Designing a minibinder for an Oceanospirillaceae CBS domain-containing protein

Target, a CBS domain-containing protein from Oceanospirillaceae: MTIESIKVRSCMDESILPLTPDTPLIVATTALCKNKLTGLPVVDSSLKVIGFLSEQDCIGKILNESFYGYTDATVKDVMQTDIVSISPETSIIDLAQQMKSNRPRVYPVVESERLLGVISRTDVLTALKRHIKKMKSTQI

Starting binder: DDEEEEERAKTDVEVLIEMALRGVDVKEYIETFFARPGIRKSFKEKVLKFLKKAMETSTSEKVREAAKELYKIVAKVIRKSQ

All structures and effects of sequence changes described here are computed predictions, not measurements.

1. How does E14D+M19R compare with the parent, the best design so far and here the starting binder? Prediction: it probably falls far short. In the binder's first helix, D14 keeps the salt bridge to target K34 but loses the packing against it. R19 trades contact with target T23 for a hydrogen bond to the backbone of target P18, and binder T32 loses its bond to target S45. A charge may suit position 19 poorly, though neither edit is tested alone.

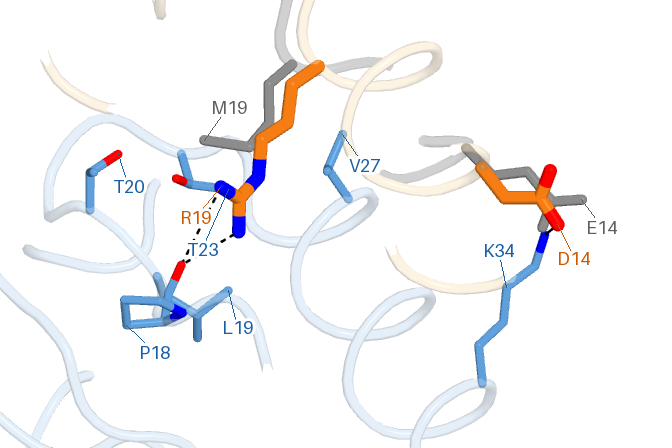
M19R and E14D near target P18, T23 and K34, with old side chains in gray, new ones in orange and target residues in blue. Dashes in these pictures mark polar contacts in a single prediction; the text follows the consensus of the predictions, so the two can differ.

2. What does E14Y+V24N do to affinity? Prediction: nothing meaningful. Y14 gives up the salt bridge and rests against target T30, while N24, in the loop after the first helix, touches target D22 instead of P24. Binder R8 loses several contacts as other residues gain some, so the changes may cancel.

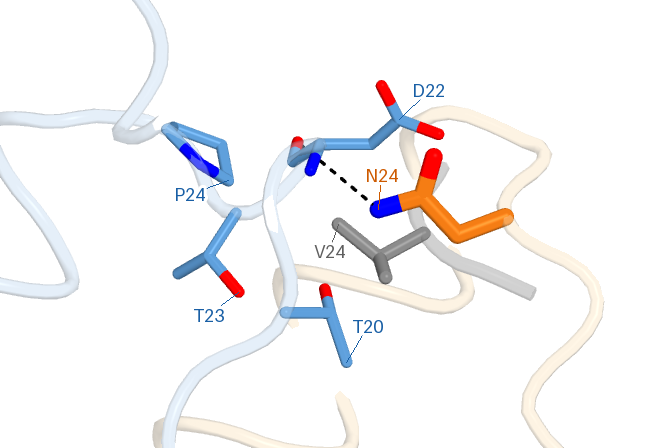
V24N beside target T20, D22, T23 and P24.

3. What verdict does T11I+T32N earn for binding? Prediction: favourable; binding goes up, and this candidate becomes the parent. I11, in the first helix, still meets target K34, and its greasier side chain may better suit the lysine's hydrocarbon stem. N32, in the second helix, keeps the hydrogen bond to the backbone of target S45 and the contact with L47, but leaves S46. The contacts do not show which edit helps.

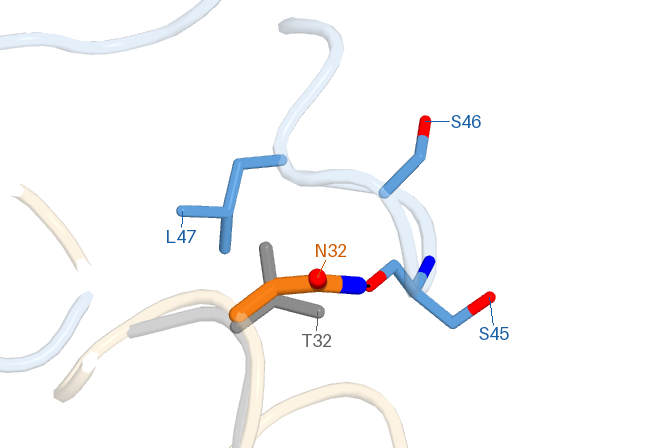
T32N beside target S45, S46 and L47.

4. How does E18F+N32S measure up to the parent? Prediction: it probably matches it. F18, in the first helix, extends the contact with target V27 to I26 and T30. S32 keeps the backbone bond to target S45 and regains S46. The broader contact brings no net gain, and the parent stays.

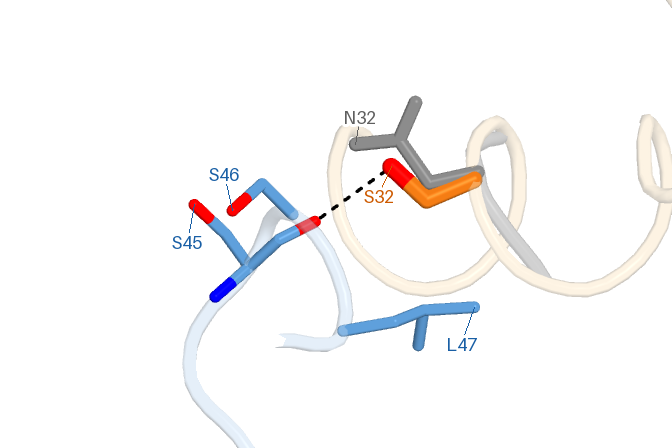
N32S beside target S45, S46 and L47.

5. What happens to affinity with R8I+V24M? Prediction: it holds steady. In the first helix, I8 still lies against target S15 and I16 but cannot keep arginine's salt bridge to D13 or hydrogen bond to N35. M24 settles against target D22 and T23, which valine only grazes. A new hydrogen bond from binder D12 to the backbone of target L17 may help compensate.

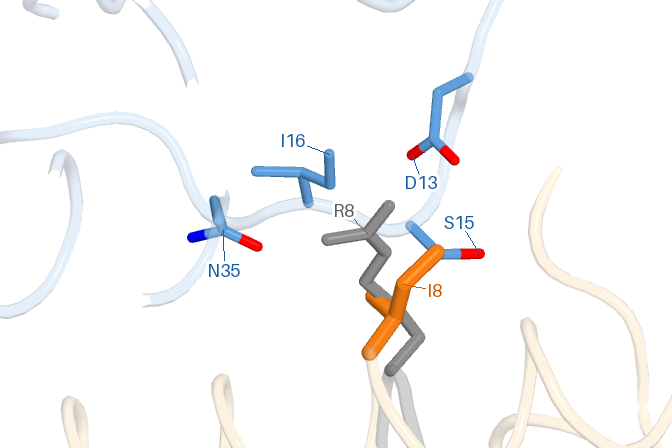
R8I among target D13, S15, I16 and N35.

6. What is the verdict on E14A+V24L? Prediction: unfavourable; binding goes down. A14 has neither the reach nor the charge to pair with target K34, and L24 brings a nonpolar group against the acidic target D22. Either could contribute, but this candidate cannot separate them.

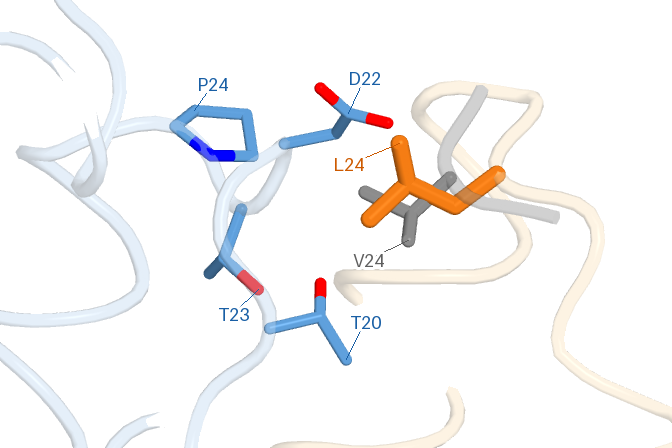
V24L beside target T20, D22, T23 and P24.

7. How does M19W+V24E fare against the parent? Prediction: it probably does far worse. W19 presses against target L19, T23 and V27, where methionine makes only light contact. E24 hydrogen-bonds to target T20 and the backbone of T23, while binder E28 loses its bond to target S45. Despite the added contacts, the ring may be too bulky, or the new acid too near target D22.

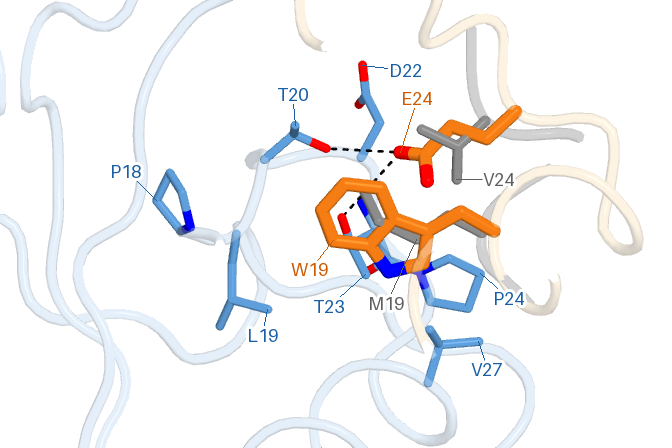
M19W and V24E near target L19, T20, D22, T23 and V27.

8. What does E14K+R36H do to affinity? Prediction: it lowers it. K14 puts a positive charge beside target K34, replacing attraction with likely repulsion. In the loop after the binder's second helix, H36 merely touches target E14, losing arginine's hydrogen bonds to the backbone of target E14, L115 and L116. Both changes are plausible costs.

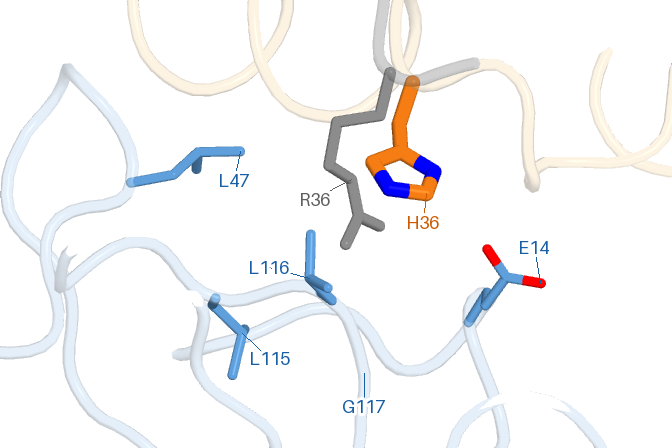
R36H near target E14, L47, L115 and L116.

9. How would you judge R8Y+R36L for binding? Prediction: neutral; binding is flat. Y8 hydrogen-bonds to target D13 in place of the salt bridge and stays against S15 and I16. L36 loses the backbone bonds but nestles against target L47 and R114. Neither arginine appears essential, which suggests that lost bonds alone do not explain candidate 8.

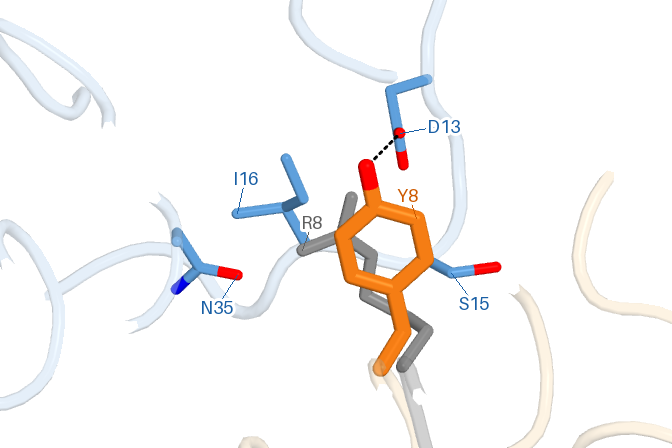
R8Y among target D13, S15, I16 and N35.

10. Where does E18Y+Y29N stand relative to the parent? Prediction: probably level with it. Y18 reaches target T30 as well as V27. In the second helix, N29 gives up tyrosine's broad contact with target L17, P18, T20, V43 and L47, instead touching S45 and bonding to the backbone of D44. New contacts from binder M19 to target L17 and T23 may offset the loss.

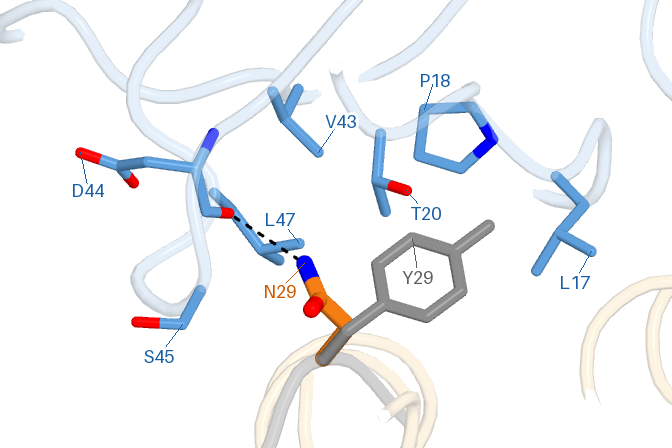
Y29N near target L17, P18, T20, V43, D44 and S45.

11. How does affinity respond to D12T+E18Q? Prediction: it rises, and this candidate becomes the parent. Both first-helix residues keep their partners, T12 against target L17 and Q18 against target V27. Each edit removes a negative charge beside a hydrophobic side chain, which may make burial cheaper, though their shares are unknown. Binder R8 also gains a hydrogen bond to target S15, and binder E14 packs against target K34 again.

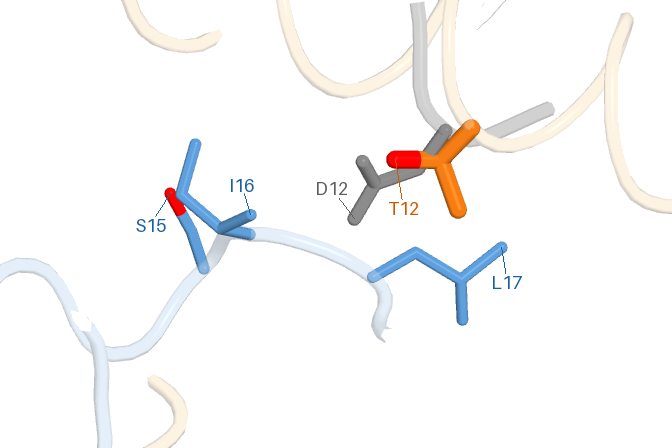
D12T beside target S15, I16 and L17.

12. What verdict does T12V+Y29L receive? Prediction: neutral; binding is unchanged. V12 only brushes target S15 and L17. L29 retains contact with target T20 alone and has no hydroxyl to bond to the backbone of P18. The thinner contacts do not explain the level result, but tyrosine again looks replaceable.

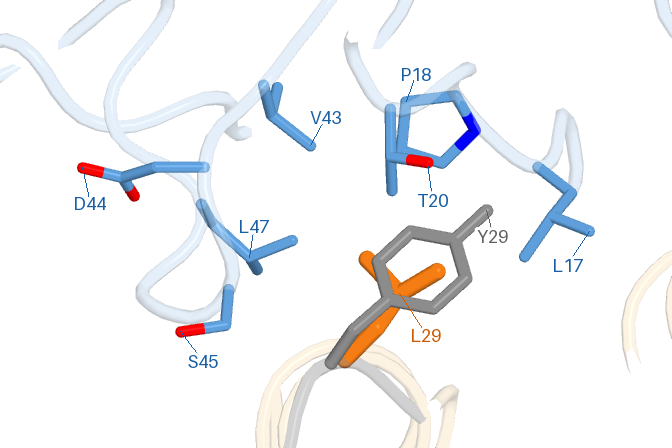
Y29L near target L17, P18, T20 and V43.

13. How does E14Q+R36G compare with the parent? Prediction: it probably performs about as well. Q14 lies against target K34 without a salt bridge, and G36 has no side chain to make arginine's bonds. New hydrogen bonds from the backbone of binder N32 to target R114, and from that of binder G38 to target E14, may make up the difference.

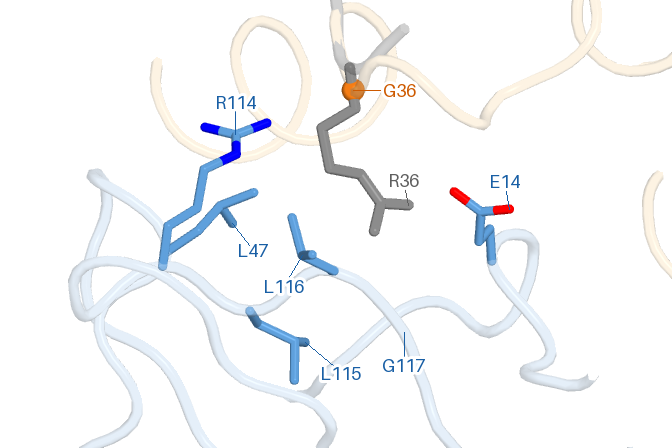
R36G near target E14, L47, R114 and L116.

14. What does E14A+F43M do to affinity? Prediction: nothing appreciable. A14 again loses target K34, and M43, in the third helix, only skims target S15, which phenylalanine touches steadily. Tolerance of alanine here points toward V24L as the cost in candidate 6, although the parent and the accompanying edit both differ.

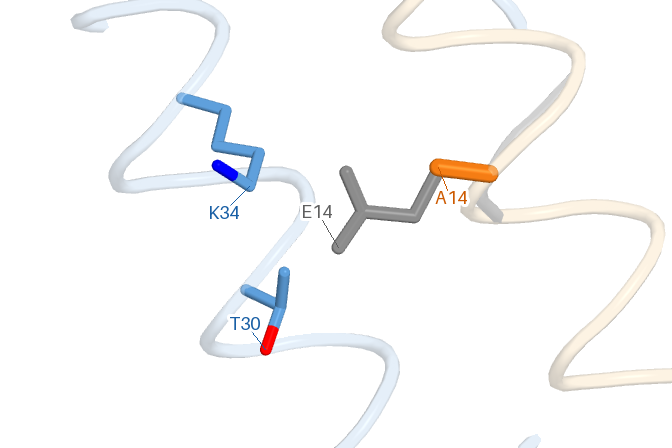
E14A near target T30 and K34.

15. What is the verdict on Q18L+E45L? Prediction: neutral; binding stays flat. L18 meets target V27 just as glutamine does, so greater hydrophobicity seems to add little here. Binder position 45, in the third helix, has no lasting target contact with either side chain.

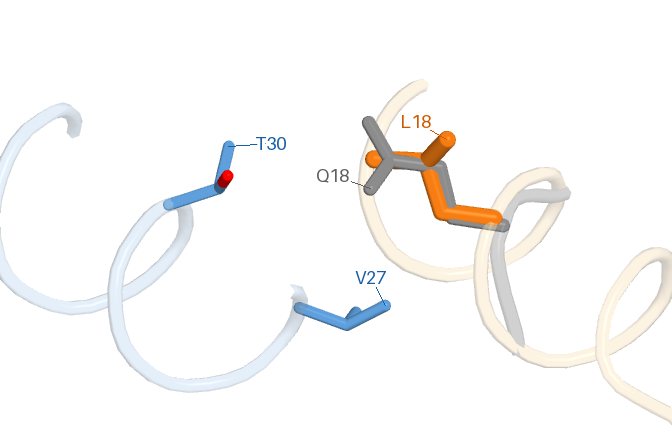
Q18L beside target V27 and T30.

16. How does V24H+F33H measure up to the parent? Prediction: it probably falls far behind. H24 leans against target D22. In the second helix, H33 keeps target L17 and P18 but loses phenylalanine's contact with S15 and I16, and binder R8 no longer packs against target S15. A smaller, more polar ring may cover this largely nonpolar stretch poorly, though V24H could share the blame.

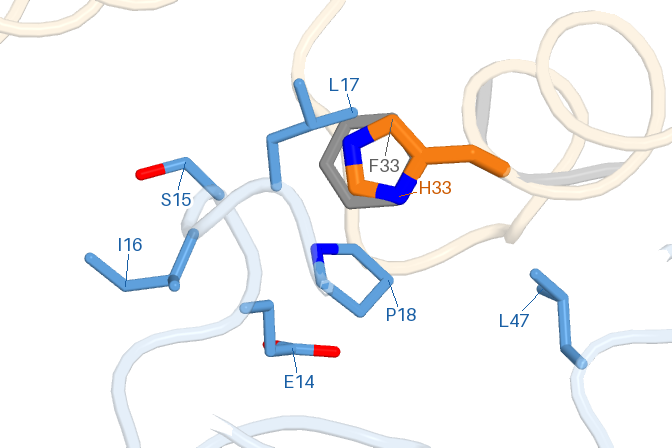
F33H beside target S15, I16, L17 and P18.

The best design overall is candidate 11, which carries T11I+D12T+E18Q+T32N and is predicted to bind better than the starting binder.

Final binder: DDEEEEERAKITVEVLIQMALRGVDVKEYIENFFARPGIRKSFKEKVLKFLKKAMETSTSEKVREAAKELYKIVAKVIRKSQ

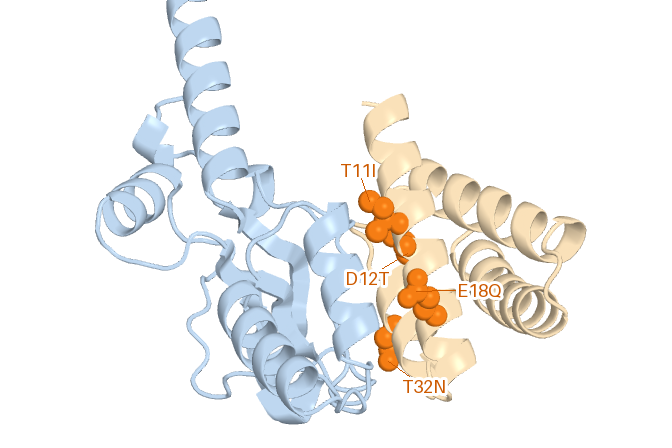
The final complex, with the target in pale blue, the binder in pale orange and side chains that differ from the start as orange spheres.

The predictions favor a binder that covers the target's S15 to P18 loop and the neighbouring helix face bearing V27, A31 and K34. Binder T12, V15, L16, Y29 and F33 gather around target L17. Phenylalanine at 33 looks worth keeping, while V15 and L16 remain untested. Uncharged residues are favored at binder positions 12 and 18, as is isoleucine at 11 together with a small polar residue at 32 that bonds to the backbone of target S45. These preferences all come from paired edits.

Binder R8, E14, Y29 and R36 make attractive polar contacts, yet each can be replaced in some candidate without a predicted loss. Aromatic rings at 18 add contacts without evident benefit. The predictions favor keeping M19 and V24, although asparagine and methionine are tolerated at 24. The edits to avoid, each seen only as part of a losing pair, are arginine or tryptophan at 19, leucine, glutamate or histidine at 24, histidine at 33 or 36, and aspartate or lysine at 14, opposite target K34.